Biochemist: A phenylalanine on one strand of our target, a DUF6894 domain-containing protein from Rhizobium, lies against the starting nanobody's CDR1 and CDR2.

The target is: MKRYFFHVRNGPIFFQDLEGSIVKDLEAAIDEAQRSVKEIVADSTASGKPIGGQQFEIVDEAGIVWAIIQFKAFIPHSGAEALEWI

The nanobody starts as: QVQLVESGGGLVQAGGSLRLACIASGRTLDNYVIAWFRQAPGKEREFVAAILWRRSLRYYGESVKGRFTISRDNAKNTVYLQMNRLKPEDTAVYFCAADRLGGISEEELSEAEFWGQGTQVTVSS

Here is the predicted structure of the unmutated complex.
């Protein structure tokens, strides 16, 4: 079990996850973030709101960024995951 | 449809504390950003703080970092702004605003979909 932080960045705007979540491993953290993004994108699409340049940044307790998940990659027509390993 | 009602404004001496509440109704806020803005007379509206409801992710304006804390209470569908070490410069009307996470940048937070009517905060020296 490890603690990961799920920050959301949109350019200069940076929403910090101050609490973090305890998950099994990095793969579980990525799965959770991807599920969240799918829900956010679906909700925005249903509301007619465009998806901007938002991304999740998955960070460990040492402040190391392990993954970046771009919201735009989950728009239905994109066809590809925007997972970036760091 | 989201309706927002602010409360908790008032008069306080410099160095004091005040807690604002933003009560939301009409639906769940799971995918919303709830933000506080403030506007002093003759000044442009200023971003104060924001919270993403789903994960309690927080973002603070530079002028309030370390003094203000934003939080939420799911059971009451309420977002709080705890304001500590208040200064006369914090005097303003404080507005609660809500918009969906997916389409908002800092420049577009002022164009939020839903707004409260505001609550006056006055900090005397």
């Amino acid at each position: 079990m490890k603690r990961y932080f799920f920050h959301v960045r949109n350019g200069p705007i940076f929403f910090q996850d101050l609490e973090g979540s305890i998950v099994k491993d990095l793969e579980a953290a990525i799965d959770e973030a991807q599920r969240s993004v799918k829900e956010i994108v679906a909700d925005s699409t249903a509301s007619g709101k465009p998806i901007g340049g938002q991304q999740f940044e998955i960070v460990d307790e040492a402040g190391i960024v392990w993954a970046i998940i771009q919201f735009k990659a989950f728009i239905p027509h994109s066809g590809a995951e925007a997972l970036e390993w760091i | 449809q989201v309706q927002l009602v602010e409360s908790g404004g008032g008069l306080v001496q410099a160095g004091g504390s005040l807690r604002l509440a933003c009560i939301a109704s009409g639906r769940t806020l799971d995918n919303y950003v709830i933000a506080w803005f403030r506007q002093a007379p003759g000044k442009e509206r200023e971003f104060v703080a924001a919270i993403l409801w789903r994960r309690s992710l927080r973002y603070y304006g530079e002028s309030v970092k370390g003094r203000f804390t934003i939080s939420r209470d799911n059971a009451k569908n309420t977002v709080y702004l705890q304001m500590n070490r208040l200064k006369p410069e914090d005097t303003a009307v404080y507005f609660c605003a809500a918009d969906r996470l997916g389409g908002i940048s800092e420049e577009e937070l002022s164009e939020a979909e839903f707004w409260g009517q505001g609550t006056q905060v006055t900090v005397s020296s």

Structural biologist: That is the target's Phe15, numbering each chain sequentially rather than by an antibody scheme. Every structure and binding effect here is computed and would need confirming by experiment.

Biochemist: In the binder's CDR2, Arg55 touches the target's Phe6, hydrogen-bonds to Ser21 and salt-bridges Glu32. Would R55F improve binding?

Structural biologist: Probably, yes, and it enters the working design. The ring settles against the target's Ser36, Ile40 and Phe56, suggesting that nonpolar packing here outweighs the lost polar bonds.

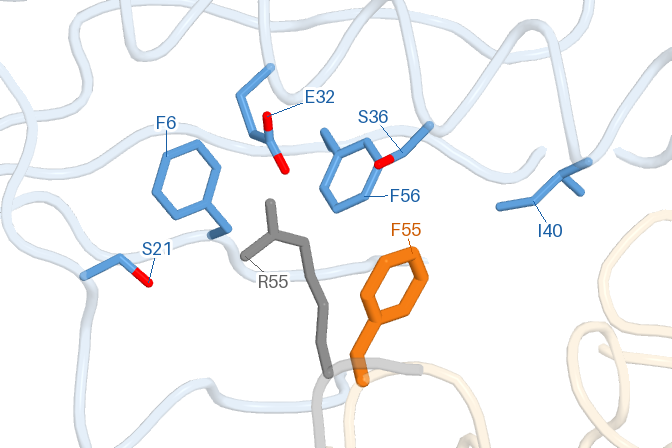
R55F, with the old side chain gray, the new one orange, and target residues including Phe6, Ile40 and Phe56 blue. In every panel, a dashed line is a polar contact in that particular model; only those that persist from model to model count as bonds in the text.

Biochemist: Arg100, in CDR3, salt-bridges the target's Asp43, hydrogen-bonds to Ser47 and touches Lys49. What do you expect from R100N?

Structural biologist: Probably weaker binding. No reliable complex emerges; in this setting, a short, neutral side chain may not replace arginine's bonds.

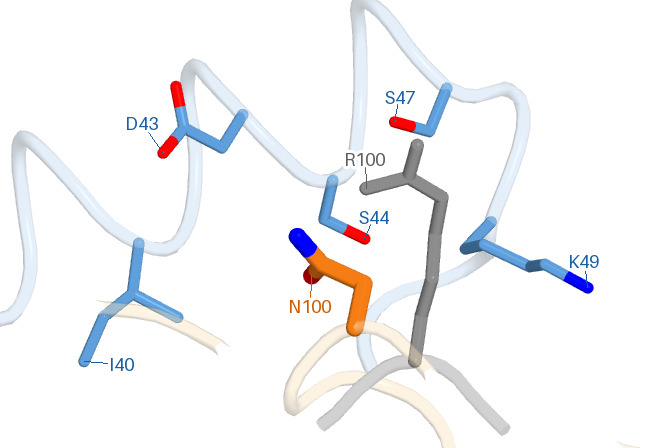
R100N near the target's Asp43, Ser47 and Lys49.

Biochemist: Is R100V, replacing that same arginine, an upgrade?

Structural biologist: No, a predicted downgrade, so Arg100 stays. The placement is again uncertain, and valine's side chain offers no hydrogen bonds to this polar patch.

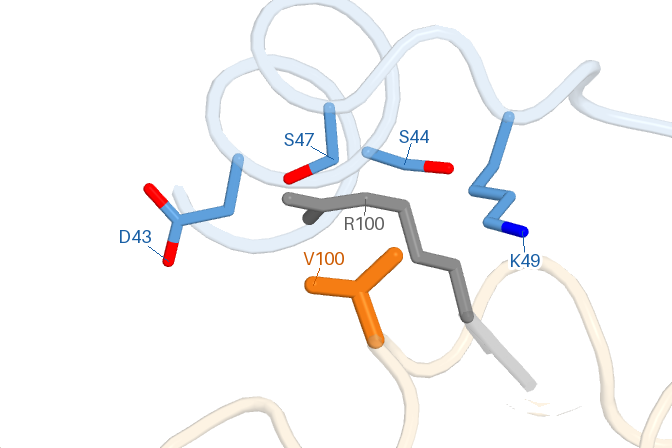
R100V near the target's Asp43, Ser44 and Ser47.

Biochemist: CDR3's Ile104 has no consistent target contact in the working design. Is I104L harmful or helpful?

Structural biologist: Helpful, the prediction says, and it carries forward. Leucine meets the target's Phe15 and Gln54, and its backbone bonds to Asn10. Branching farther from the backbone may help the loop settle.

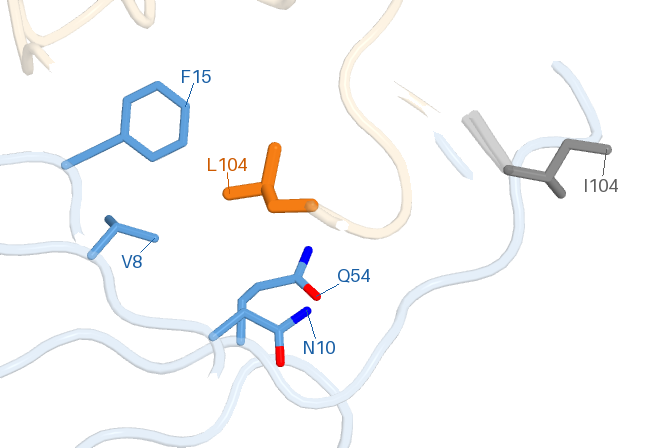
I104L by the target's Asn10, Phe15 and Gln54, with the old binder laid onto the new pose.

Biochemist: Leu101's backbone bonds to the target's Ser44. Which binds more tightly, L101M or the working design?

Structural biologist: Neither; they look equivalent in the model, so leucine stays. Methionine keeps that bond and reaches the target's Ile40, perhaps offset by Leu104 losing its bond to the target's Asn10.

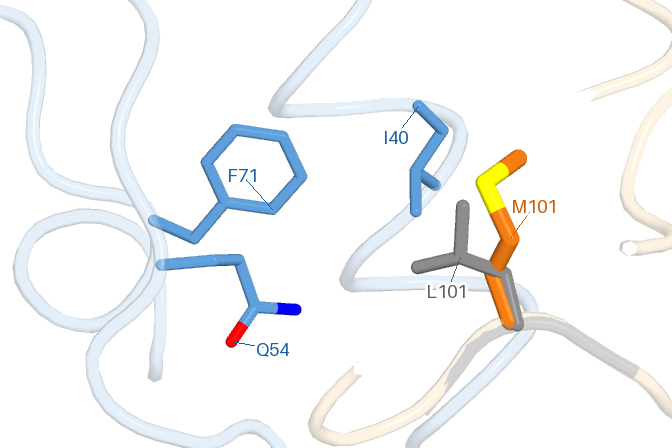
L101M among the target's Ile40, Gln54 and Phe71.

Biochemist: Arg100 now rests against the target's Ser47. Would R100K make the binder better?

Structural biologist: Probably not; it looks far worse. Lysine salt-bridges the target's Asp43, but CDR3 loses backbone bonds to the target's Pro50 and Asn10. Positive charge alone seems insufficient.

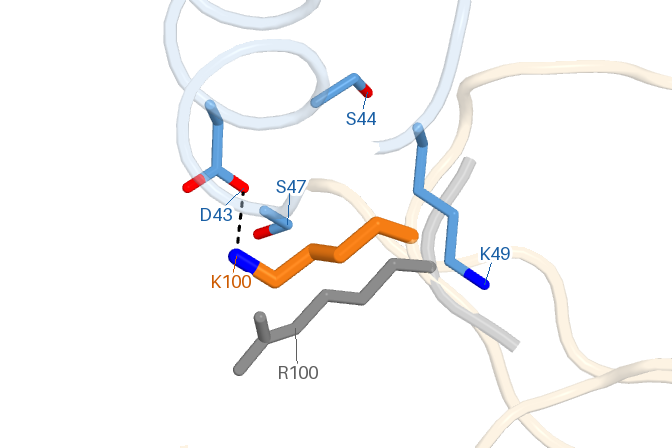
R100K beside the target's Asp43 and Ser47.

Biochemist: CDR1's Asn31 leans on the target's Asp43. What is expected of N31S?

Structural biologist: Probably much weaker binding. Serine hydrogen-bonds to Asp43, so the local contacts don't explain it. CDR3's lost backbone bonds to the target's Ser44 and Pro50 may matter.

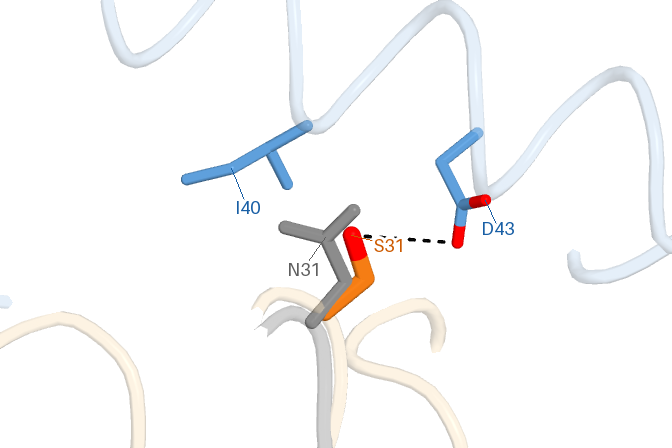
N31S near the target's Ile40 and Asp43.

Biochemist: CDR2's Ser56 only grazes the target's Gln16. Is S56D an upgrade?

Structural biologist: Yes, a predicted upgrade, and it joins the working design. Aspartate makes no lasting target contact, so any benefit seems indirect: Asn31 and Leu101 now reach the target's Ile40, and Leu101 also meets its Phe71.

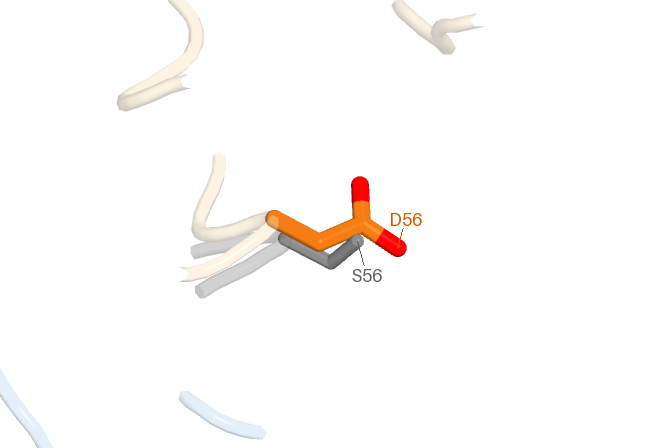
S56D, with no target residue close enough to draw.

Biochemist: Leu57 contacts the target's Val8, Phe15 and Asp17, and Arg58 skims its Phe14 to Gln16. Arg100 salt-bridges the target's Asp43 and touches Ser47, while Glu113 has no regular partner. Is L57P+R58T+R100N+E113R harmful or helpful?

Structural biologist: Very helpful, by prediction, and this becomes the working design. Pro57 lies along the target's Phe15 to Asp17, and Thr58 pairs backbones with Gln16. Asn100 hydrogen-bonds to the target's Ser47, which Arg113 brushes. A stiffer CDR2 may pair better with the strand, but this candidate cannot apportion credit. R100N fared worse alone, so context may matter.

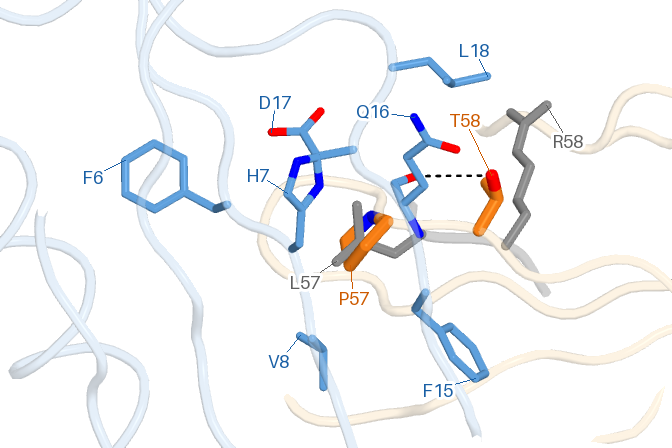
L57P and R58T along the target's Phe15, Gln16 and Asp17.

Biochemist: Asn31 hydrogen-bonds to the target's Asp43, and Arg54 bonds to its Ser36 and Glu39. Tyr59 covers the target's Ile13 and Phe15; Ser105 grazes Ile13. Which binds more tightly, N31A+R54I+Y59H+S105G or the working design?

Structural biologist: The working design, by a wide predicted margin. His59 keeps that packing and Gly105 still grazes, but Ala31 and Ile54 give up their polar bonds to the target's helix, a plausible joint cost.

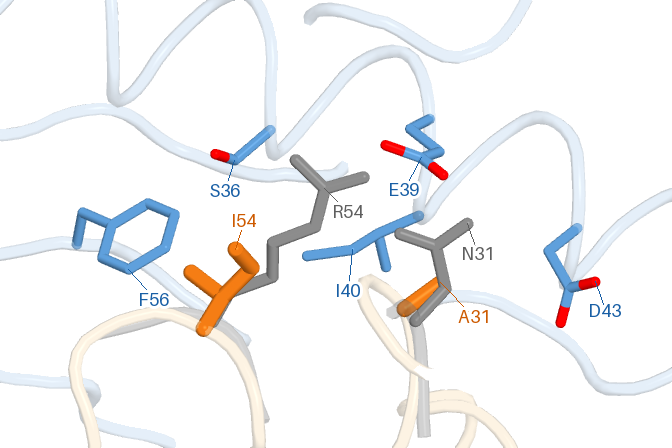
N31A and R54I facing the target's Ser36, Glu39 and Asp43.

Biochemist: Would R54G+L101Y+L104F+S105N improve things? Besides Arg54 and Ser105, it replaces Leu101, against the target's Ile40, Gln54 and Phe71, and Leu104, against its Asn10 and Phe15.

Structural biologist: Probably not; it looks much worse. Phe104 gains contacts and Asn105 stays peripheral, but Gly54 loses hold and Tyr101 shifts to the target's Lys49. Two rings may crowd CDR3, though no edit can be singled out.

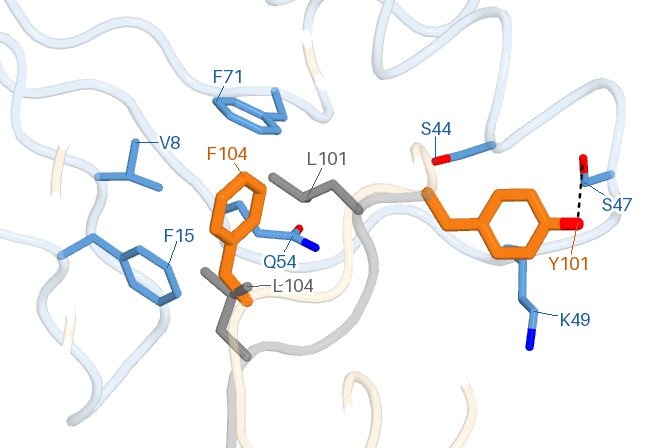
L104F and L101Y near the target's Phe15, Lys49 and Phe71.

Biochemist: What about R54Y alone, where arginine salt-bridges the target's Glu39 and touches Ser36 and Ile40?

Structural biologist: Probably sharply diminished binding. Tyrosine touches all of those and hydrogen-bonds to Glu39, which suggests that arginine's charge is what is missed.

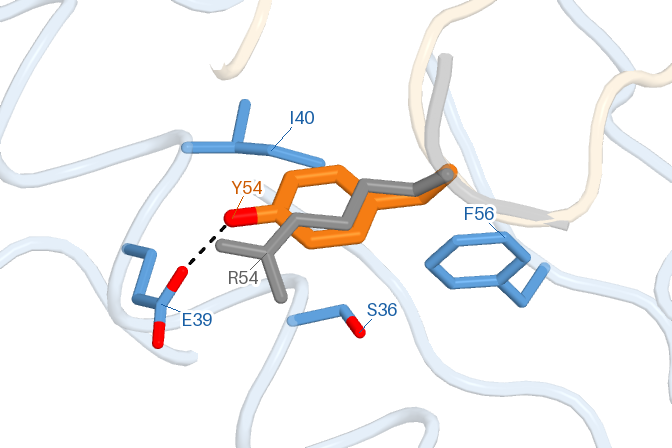
R54Y against the target's Ser36, Glu39 and Ile40.

Biochemist: Pro57 and Leu104 touch the target's Phe15, Asn100 bonds to its Ser47, and Gly102's backbone bonds to its Gln54. Is P57D+N100Y+G102K+L104A an upgrade?

Structural biologist: No, a large predicted downgrade, with no trustworthy docking. Lost nonpolar packing and added bulk in CDR3 could both contribute.

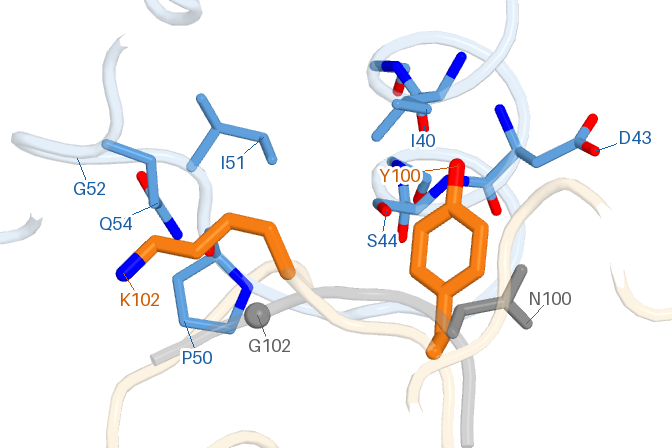
N100Y and G102K near the target's Asp43, Pro50 and Gln54, with the variant laid onto the earlier design's pose.

Biochemist: Asn31 bonds to the target's Asp43 and Thr58 to its Gln16. Gly103 skims the target's Asn10, Pro50 and Gln54, and Leu109 its Phe15. Is N31M+T58G+G103N+L109I harmful or helpful?

Structural biologist: Very harmful, the model suggests. Without a dependable structure I can only suspect a lost hydrogen bond at 31 or a looser backbone at 58.

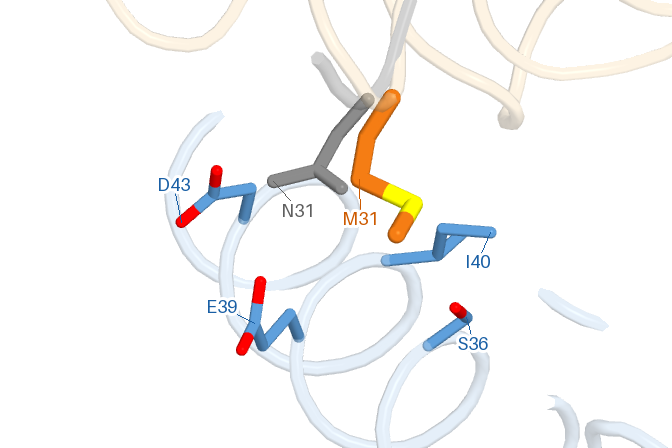
N31M near the target's Glu39, Ile40 and Asp43, with the variant laid onto the earlier design's pose.

Biochemist: Ala50 and Pro57 sit against the target's Phe15, while Ser105 and Leu109 lightly touch its Ile13 and Phe15, respectively. Which binds more tightly, A50I+P57F+S105N+L109V or the working design?

Structural biologist: The working design is predicted to, by far. This candidate finds no convincing placement; larger side chains may overfill the space around Phe15.

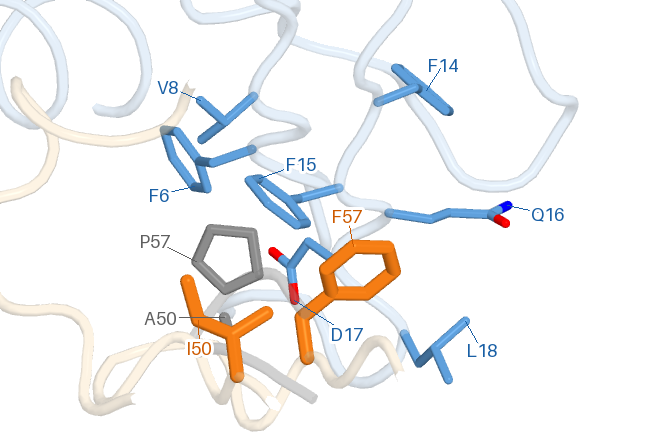
P57F and A50I around the target's Val8, Phe15 and Asp17.

Biochemist: Pro57 runs along the target's Phe15, Gln16 and Asp17. Would restoring leucine with P57L be better?

Structural biologist: Probably not; it looks far worse. Leucine adds contacts with the target's His7 and Val8, yet Thr58 loses a bond to the target's Gln16 backbone, and Phe55 leaves the target's Glu32 and Ala33. Proline seems to help by positioning its neighbors.

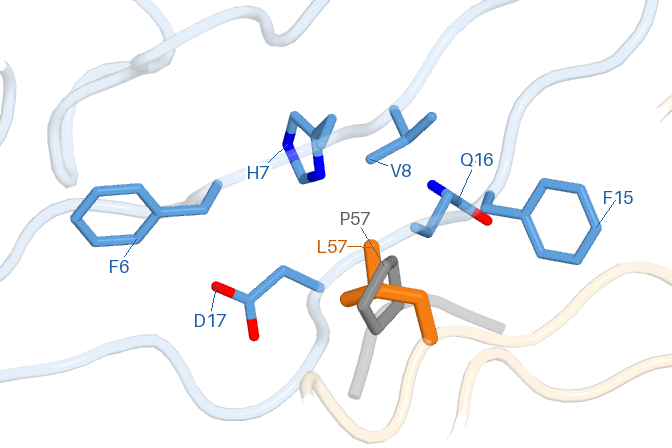
P57L beside the target's His7, Val8 and Phe15.

Biochemist: And what do you expect from P57V at that same strand contact?

Structural biologist: Probably much weaker binding, with no credible complex. Valine is close to proline in size, so the ring's backbone constraint again looks important.

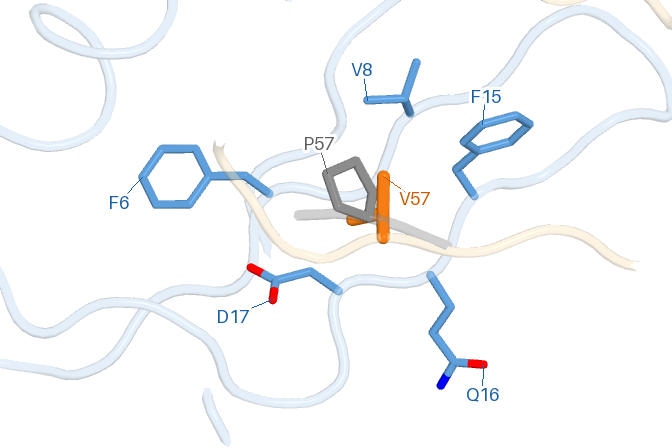
P57V beside the target's Phe15, Gln16 and Asp17.

Biochemist: Which design comes out best overall?

Structural biologist: The one carrying R55F+S56D+L57P+R58T+R100N+I104L+E113R, confidently modelled and predicted to bind far better than the start.

Its sequence is: QVQLVESGGGLVQAGGSLRLACIASGRTLDNYVIAWFRQAPGKEREFVAAILWRFDPTYYGESVKGRFTISRDNAKNTVYLQMNRLKPEDTAVYFCAADNLGGLSEEELSEARFWGQGTQVTVSS

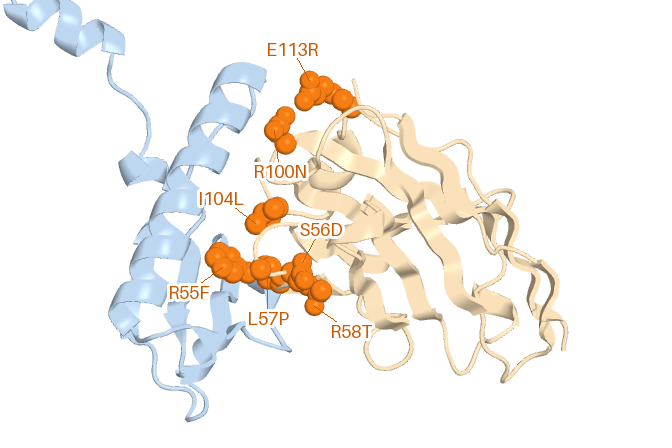
The whole final complex, target pale blue and binder pale orange, with side chains that differ from the start as orange spheres.

Biochemist: What does this target want from a binder?

Structural biologist: The predictions favor enclosing its Phe15 with the binder's Ala50, Leu52, Pro57, Tyr59 and Leu104, while Thr58 pairs backbones with its Gln16. They favor an aromatic ring at binder position 55, by the target's Phe6 and Phe56, and leucine or methionine at 101, by its Ile40.

Polar partners suit the rest: the binder's Arg54 for the target's Glu39, Asn31 for Asp43 and Asp99 for Lys49. Asn100 serves the target's Ser47, though it fares well only alongside other edits. The predictions argue against replacing Pro57, removing the charge at 54, shortening Asn31 and, less certainly, adding bulk in CDR3 or around the target's Phe15.